# Reading a nanobody interface on a YCII-related protein

The surface covered by this nanobody combines a helical stretch, rich in polar side chains and dotted with leucines, with neighboring strands and a short loop. It belongs to a YCII-related domain-containing protein from Sphingobacteriales bacterium UPWRP_1.

Target sequence: MLTTNPKINFTHEGTAMAVTPDYINAQIAKMKTYTLLLLKSGPNRGNYTNDELNNLQAGHLKHIFEMKLSGKLSIVGPLLSNGNLRGIGIFNASEEEVTQLMAEDPSVKAGLLTVETHPWLGLPGDALPE

Starting nanobody: QVQLVESGGGSVQAGGSLRLSCAASGVIGEILSMGWFRQAPGKQREFVAAIDFVFRIIYYADSVKGRFTITRDNAKNTMYLQMDSLKPEDTAVYYCNAVDVNEHNEREEYWGQGTQVTVSS

The two are predicted to dock like this:
């Protein structure tokens, strides 16, 4: 039985895609390990004046965006809900490297935030939709 | 849906103090920030102070820093503005402002009716 069909085109992107077991397996096979950062409330917020908190926050944000520009940090943002979990980040870096990077964060140094990391399996190229 | 009710305005001599309050009701989602703006006759509304609930940071306009203190009571969804060392240039209608996230994940801004503060020399 011949398997050659000259009309078959592997680039028919306009074809409706079904979510089949083969599709799912292909997606899972593309996944890579990243690091999930969880930023949680730290114990020392009460130790600082409002001006000190503003300065620490500015330094924290500068550090965050430096890591984004370097390509190490991709998706990042604060939680809008009240609670101990304050923010998340997805890193293209090991847990050890993320811990080292976050040790330089002024808010972590000051004990305003604590760092928790988890290995995280993600699809390369995923982005927040517009 | 969100309603903001200011109270605590009034007349005071220069050097005096007043405490404004703003009570929020009808909150469906999470309040992201609350703040105070003021508008003197013939002038544009200007920022006074705000609490950012996401970053837990307080902001003050330079003109009021050191004299005004903003606080909140989480249990009552109420914000306060303690105004000390009042000056005639603080005379204005003070408006409470809040930013919320609605059920469609859209930010919405709400304003109170305003409360008059008059500081005489």
């Amino acid at each position: 039985m011949l398997t050659t069909n000259p009309k078959i085109n592997f680039t028919h992107e306009g074809t409706a895609m079904a979510v089949t077991p083969d599709y799912i397996n292909a997606q899972i096979a593309k996944m890579k390990t990243y690091t999930l950062l969880l930023l949680k409330s730290g114990p020392n917020r009460g130790n600082y004046t409002n001006d000190e908190l503003n300065n620490l926050q500015a330094g924290h944000l500068k550090h965050i965006f430096e890591m984004k520009l370097s390509g190490k940090l991709s998706i990042v943002g604060p939680l809008l809900s009240n609670g101990n979990l304050r923010g998340i980040g997805i890193f293209n870096a090991s847990e050890e490297e993320v811990t080292q990077l976050m040790a330089e964060d002024p808010s972590v140094k000051a004990g305003l935030l604590t760092v928790e990391t988890h290995p995280w399996l993600g699809l390369p190229g995923d982005a927040l939709p517009e | 849906q969100v309603q903001l009710v200011e109270s605590g305005g009034g007349s005071v001599q220069a050097g005096g103090s007043l405490r404004l309050s703003c009570a929020a009701s009808g909150v469906i989602g999470e309040i992201l920030s609350m703040g105070w703006f003021r508008q003197a006759p013939g002038k544009q509304r200007e920022f006074v102070a705000a609490i950012d609930f996401v970053f837990r940071i307080i902001y003050y306009a330079d003109s009021v820093k050191g004299r005004f203190t903003i606080t909140r009571d989480n249990a009552k969804n109420t914000m306060y503005l303690q105004m000390d060392s009042l000056k005639p240039e603080d005379t204005a209608v003070y408006y409470c402002n809040a930013v919320d996230v609605n059920e469609h994940n859209e930010r919405e801004e709400y304003w109170g009716q305003g409360t008059q503060v008059t500081v005489s020399s």

Every structure here is computed, and every verdict on binding comes from a prediction about the interface, not a measurement. Residues are numbered sequentially along each chain, without an antibody numbering scheme. All swaps are in the nanobody, and each mutant is compared with the parent sequence, the best design up to that point.

1. Problem: The starting nanobody has no reliable pose, so its residues have no assignable contacts. What does Phe53Tyr + Arg56Glu + Ile58Phe do in its CDR2 loop? Solution: The mutant ranks higher and becomes the parent sequence. Glu56 forms a salt bridge with target Arg45, while Tyr53 just grazes target Arg86. Phe58 rests against Asn50, Leu53 and Asn54 on the target's helix, and its backbone hydrogen-bonds to Asn54. An acid plausibly suits this arginine-bearing patch better than another arginine, though the three swaps share the credit.

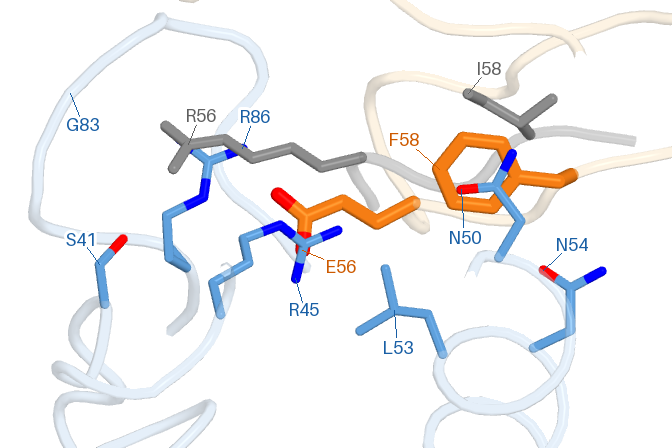
Arg56Glu and Ile58Phe near target Arg45, Asn50, Leu53, Asn54 and Arg86, with old side chains gray, new ones orange and target residues blue. Each close-up shows one of several predicted models, with close polar atoms joined by dashes; the text goes by what most predictions agree on, which may be fewer bonds.

2. Problem: Glu30, in CDR1, lies against target Leu80 and Ser81 and hydrogen-bonds to the backbone of Asn82, while Ile57 touches target Gln57. How does Glu30Asn + Ile57Met fare? Solution: Predicted binding is stronger, and both swaps are kept. Asn30 retains only the Leu80 contact, and Met57 sits on Gln57 as isoleucine did. With nothing new touched, the contacts do not explain the gain.

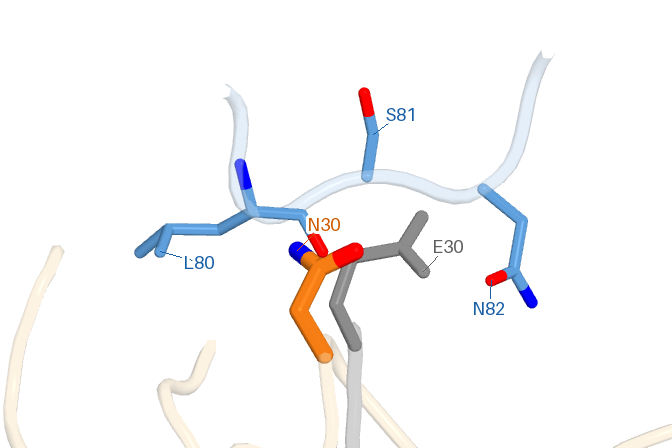
Glu30Asn beside target Leu80, Ser81 and Asn82.

3. Problem: Leu32 leans on target Leu80, and Glu56 pairs with target Arg45. Phe55 covers target Leu61 and Pro78, with a backbone hydrogen bond to Gln57. What follows from Leu32Met + Phe55Ser + Glu56Met? Solution: The combination is computed to be highly unfavorable. No dependable pose remains. Losing an aromatic ring and a charge pair together is a likely cause, but this mutant cannot apportion the blame.

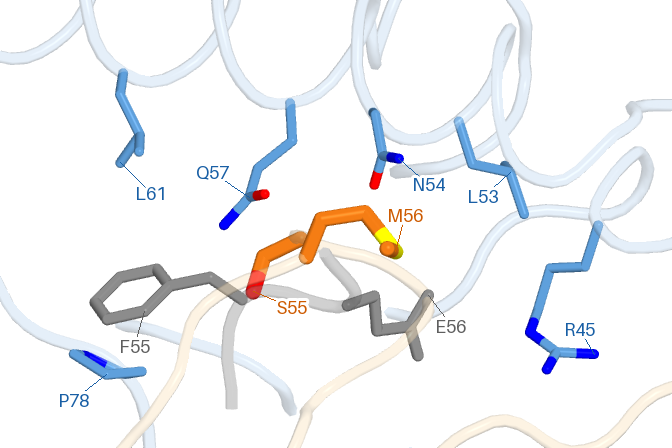
Phe55Ser and Glu56Met near target Arg45, Gln57, Leu61 and Pro78.

4. Problem: Glu106 and Glu109, in CDR3, make no lasting contact with the target. Does Glu106Lys + Glu109Leu matter? Solution: The mutant ranks lower and is dropped. Neither new residue settles on the target, and Glu56 even gains a salt bridge with target Arg86. The contacts leave this result unexplained, although a more positive nanobody might be less suited to the site's arginines.

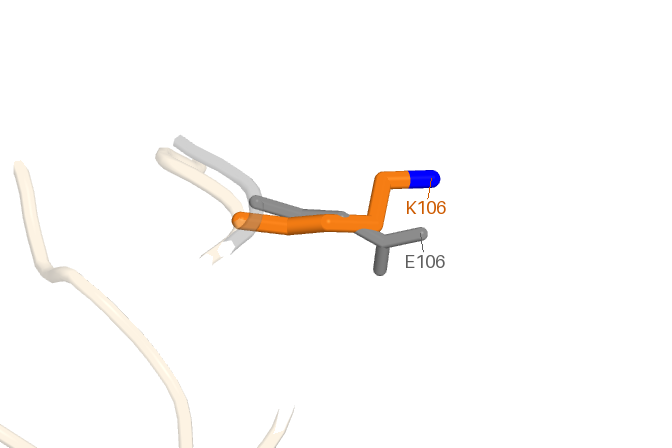
Glu106Lys, with no target residue close enough to draw.

5. Problem: Leu32 touches target Leu80, Val54 touches target Pro78 and Leu80, and Glu56 bridges to target Arg45. What happens with Leu32Gln + Val54Leu + Glu56His? Solution: The calculation strongly disfavors it, and can no longer place the nanobody with confidence. Glutamine brings a polar group to a greasy contact, leucine needs more room than valine, and histidine lacks the negative charge. Any of these could contribute.

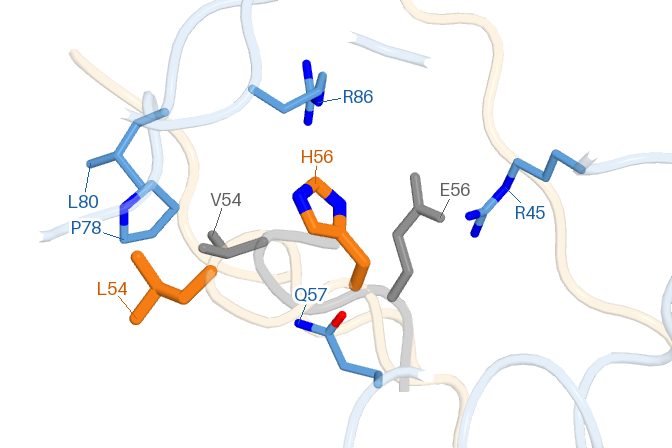
Val54Leu and Glu56His near target Arg45, Pro78, Leu80 and Arg86.

6. Problem: Leu32 meets target Leu80, while Phe58 lies along the target's helix with its backbone bonded to Asn54. What is the effect of Leu32Pro + Phe58Pro? Solution: Predicted binding is far weaker, with no trustworthy pose. Proline restricts the backbone and has no amide hydrogen to donate, so it may distort either loop, besides removing the side chains that did the packing.

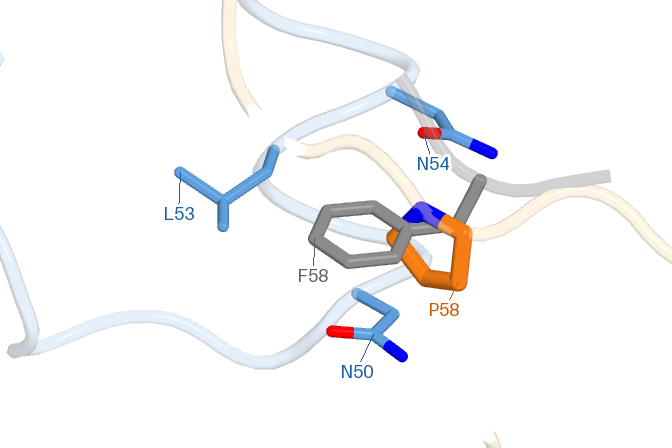
Phe58Pro beside target Asn50, Leu53 and Asn54.

7. Problem: Phe55 covers target Leu61 and Pro78 and bonds to Gln57 through its backbone. What does Phe55Ser do alone? Solution: This single swap is predicted to be very harmful, and the pose becomes uncertain. Serine could in principle make the same backbone bond, so the missing nonpolar ring is the likely reason. This swap would be enough to account for mutant 3.

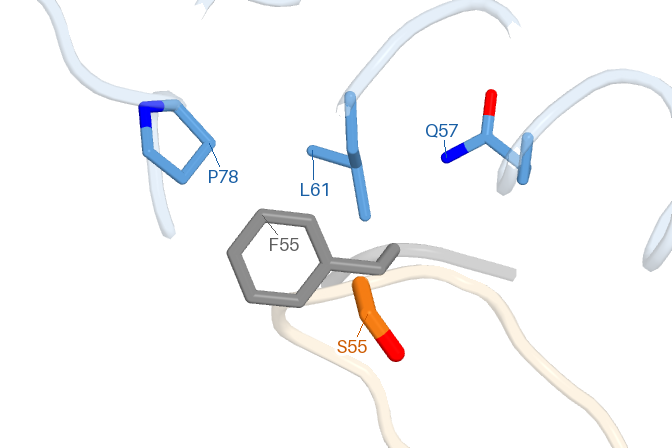
Phe55Ser next to target Gln57, Leu61 and Pro78.

8. Problem: Phe55 sits on target Leu61 and Pro78, whereas Val99 and Asn105 in CDR3 have no consistent partner. How does Phe55Trp + Val99Lys + Asn105Gly compare? Solution: It is favored by the calculation, and all three swaps enter the parent sequence. Trp55 preserves phenylalanine's contacts, and Lys99 and Gly105 still make no steady ones. Elsewhere, the backbones of Ile31 and Tyr53 gain hydrogen bonds to target Asn82 and Arg86, respectively, and Glu56 adds a salt bridge with Arg86. The broader ring may seat the loop better, but the CDR3 swaps could also contribute.

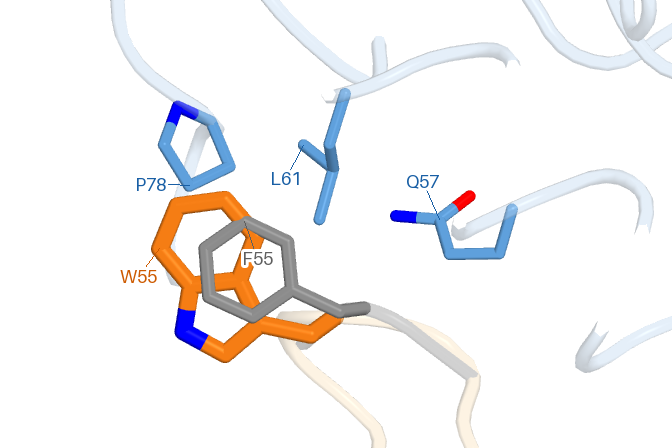
Phe55Trp next to target Gln57, Leu61 and Pro78.

9. Problem: Val101, in CDR3, has no stable contact with the target. What comes of Val101Leu? Solution: The swap is predicted to be helpful and is carried forward. Leu101 reaches target Leu80, and Asn30 gains a hydrogen bond to the backbone of target Asn82. Leucine's extra length probably lets it join the nonpolar cluster around Leu80.

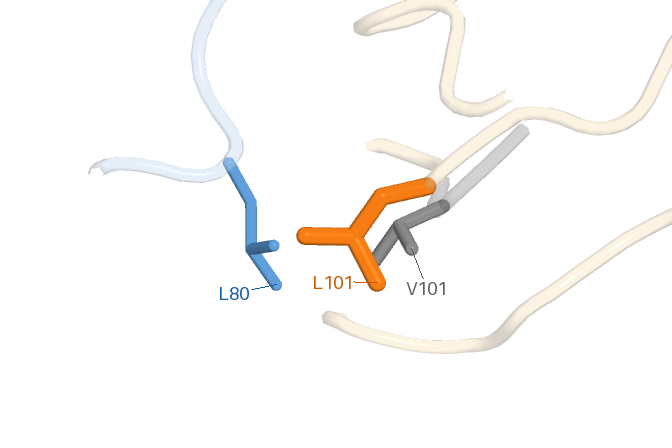
Val101Leu beside target Leu80.

10. Problem: Met57 lies on target Asn54 and Gln57, and Phe58 on target Asn50, Leu53 and Asn54. Where does Met57Leu + Phe58Trp rank? Solution: Far lower than the parent sequence. Leu57 keeps methionine's partners. Trp58 adds a hydrogen bond to Asn50 and retains the backbone bond to Asn54, but stops packing on that residue. Glu56 also loses its packing against target Arg45. The bulkier ring may shift the loop, though the leucine cannot be excluded as a cause.

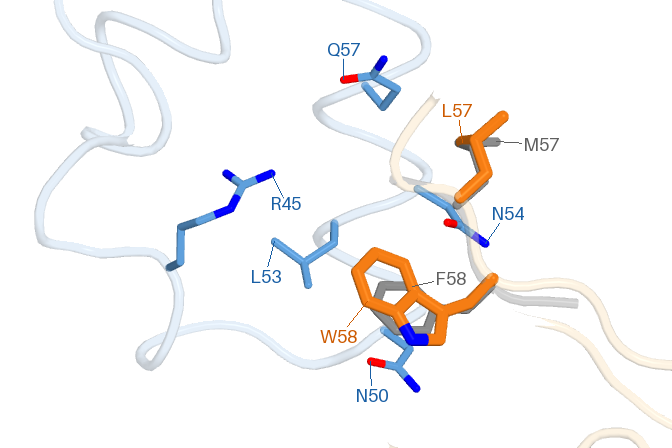
Met57Leu and Phe58Trp near target Arg45, Asn50, Leu53, Asn54 and Gln57.

11. Problem: Asn30 touches target Ser81, both it and Ile31 hydrogen-bond to target Asn82, and Phe58 rests on the helix. What about Asn30Thr + Ile31Met + Phe58Trp? Solution: Predicted binding is much weaker. The bonds to Asn82 disappear: Thr30 touches target Leu80 instead, and Met31 has no steady partner. Trp58 again gives up packing on Asn54, while Glu56 stops packing on Arg45 and Leu101 on Leu80. The repeated pattern casts suspicion on Trp58, but the CDR1 swaps could be just as costly.

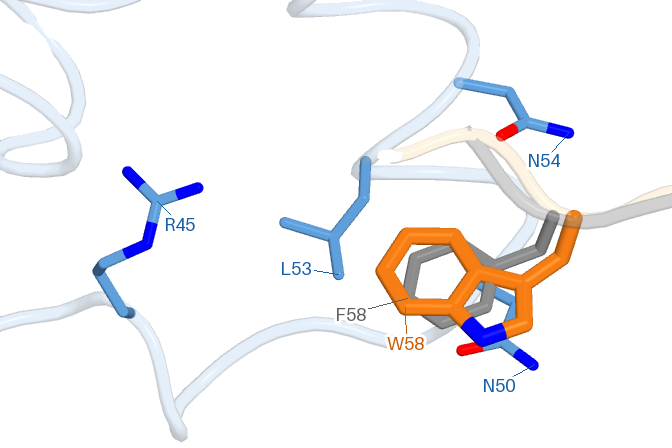
Phe58Trp near target Arg45, Asn50, Leu53 and Asn54.

12. Problem: Ile31 engages the target through a backbone hydrogen bond to Asn82. Does Ile31Tyr change anything? Solution: It is computed to be strongly unfavorable. Tyr31 holds no lasting contact, and neighboring Leu32 comes off target Leu80. Since Met31 also lacked the Asn82 bond, the branched isoleucine may help shape CDR1 so that its backbone meets the target.

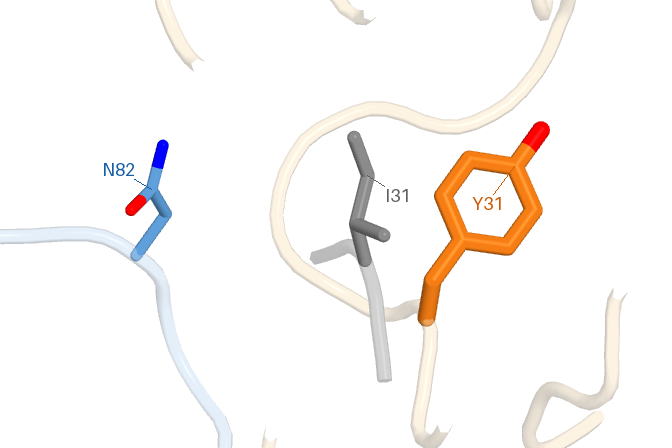
Ile31Tyr beside target Asn82.

13. Problem: The backbones of Ile31 and Tyr53 bond to target Asn82 and Arg86, respectively. How does Ile31Tyr + Tyr53Phe perform? Solution: The pair is heavily disfavored by the calculation. Both bonds go, and Phe53 only brushes Arg86. Ile31Tyr already causes a large drop alone, so this says little about the worth of Tyr53's hydroxyl.

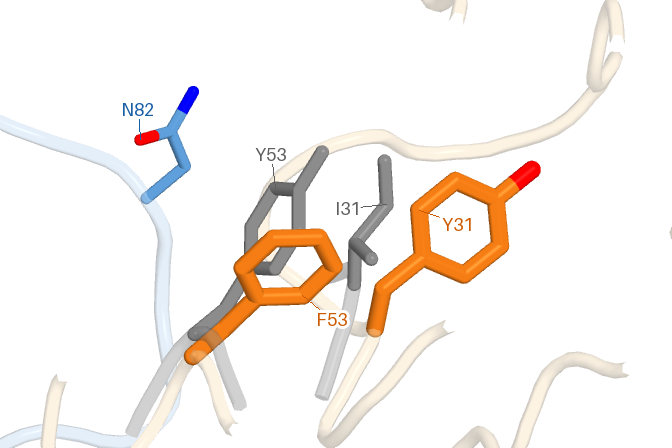
Ile31Tyr and Tyr53Phe, with target Asn82.

14. Problem: Arg107, in CDR3, only skims target Leu80. What does Arg107Pro do? Solution: The mutant ranks lower. Pro107 makes no steady contact, Asn30 loses its bond to target Asn82, and Glu56 no longer packs on target Arg45. These losses in other loops suggest that proline alters CDR3 and nudges the whole pose.

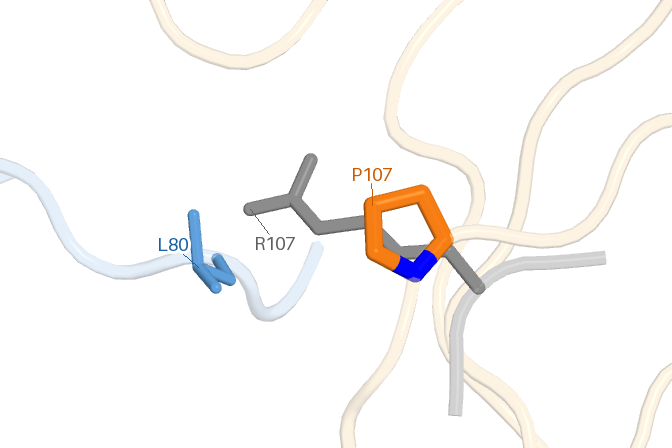
Arg107Pro near target Leu80.

15. Problem: Trp55 spans target Leu61 and Pro78, with its backbone bonded to Gln57. What is the result of Trp55Thr? Solution: The swap is predicted to be severely harmful, leaving no credible pose. Like serine, threonine is small and polar, and probably cannot cover the patch that phenylalanine and tryptophan both occupy.

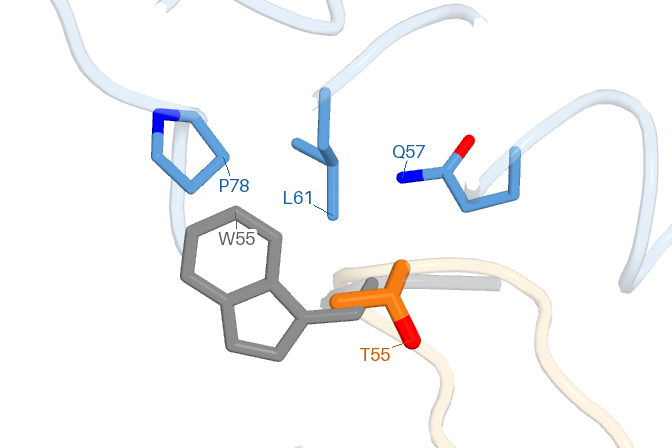
Trp55Thr next to target Gln57, Leu61 and Pro78.

The best design overall is mutant 9, which ranks far above the start and has a confidently predicted interface. It carries Glu30Asn + Phe53Tyr + Phe55Trp + Arg56Glu + Ile57Met + Ile58Phe + Val99Lys + Val101Leu + Asn105Gly.

Final nanobody: QVQLVESGGGSVQAGGSLRLSCAASGVIGNILSMGWFRQAPGKQREFVAAIDYVWEMFYYADSVKGRFTITRDNAKNTMYLQMDSLKPEDTAVYYCNAKDLNEHGEREEYWGQGTQVTVSS

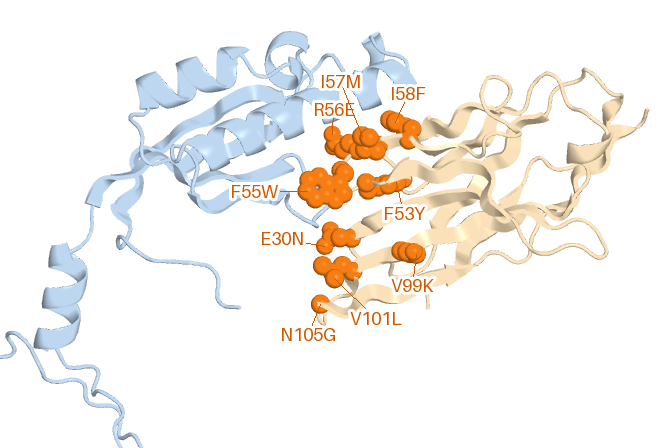
The whole final complex, with the target pale blue, the nanobody pale orange and side chains that differ from the start as orange spheres.

What does this target want from a binder? The predictions favor an interface centered on CDR2, above all a large aromatic residue at nanobody position 55 over target Leu61 and Pro78. They also favor designs with Glu56 between target Arg45 and Arg86, and with Met57 and Phe58 along the helix, although these positions were never changed alone. Tyr53 adds a backbone bond to Arg86, and framework residues Tyr60 and Ile70 hydrogen-bond to target Asn50. Framework Arg72 sits near the like-charged Arg45, but mutants that lose this proximity still rank much lower.

At the target's loop, the favored arrangement surrounds Leu80 with the nanobody's nonpolar Leu32, Val54 and Leu101, while Asn30 and Ile31 hydrogen-bond to Asn82. The clearest things to avoid, by the calculation, are small polar residues at 55, tyrosine at 31 and proline at 107. Tryptophan at 58, proline at 32 or 58, loss of the acid at 56 and removal of the acids at 106 and 109 are also suspect, though each is disfavored only in combination with other swaps.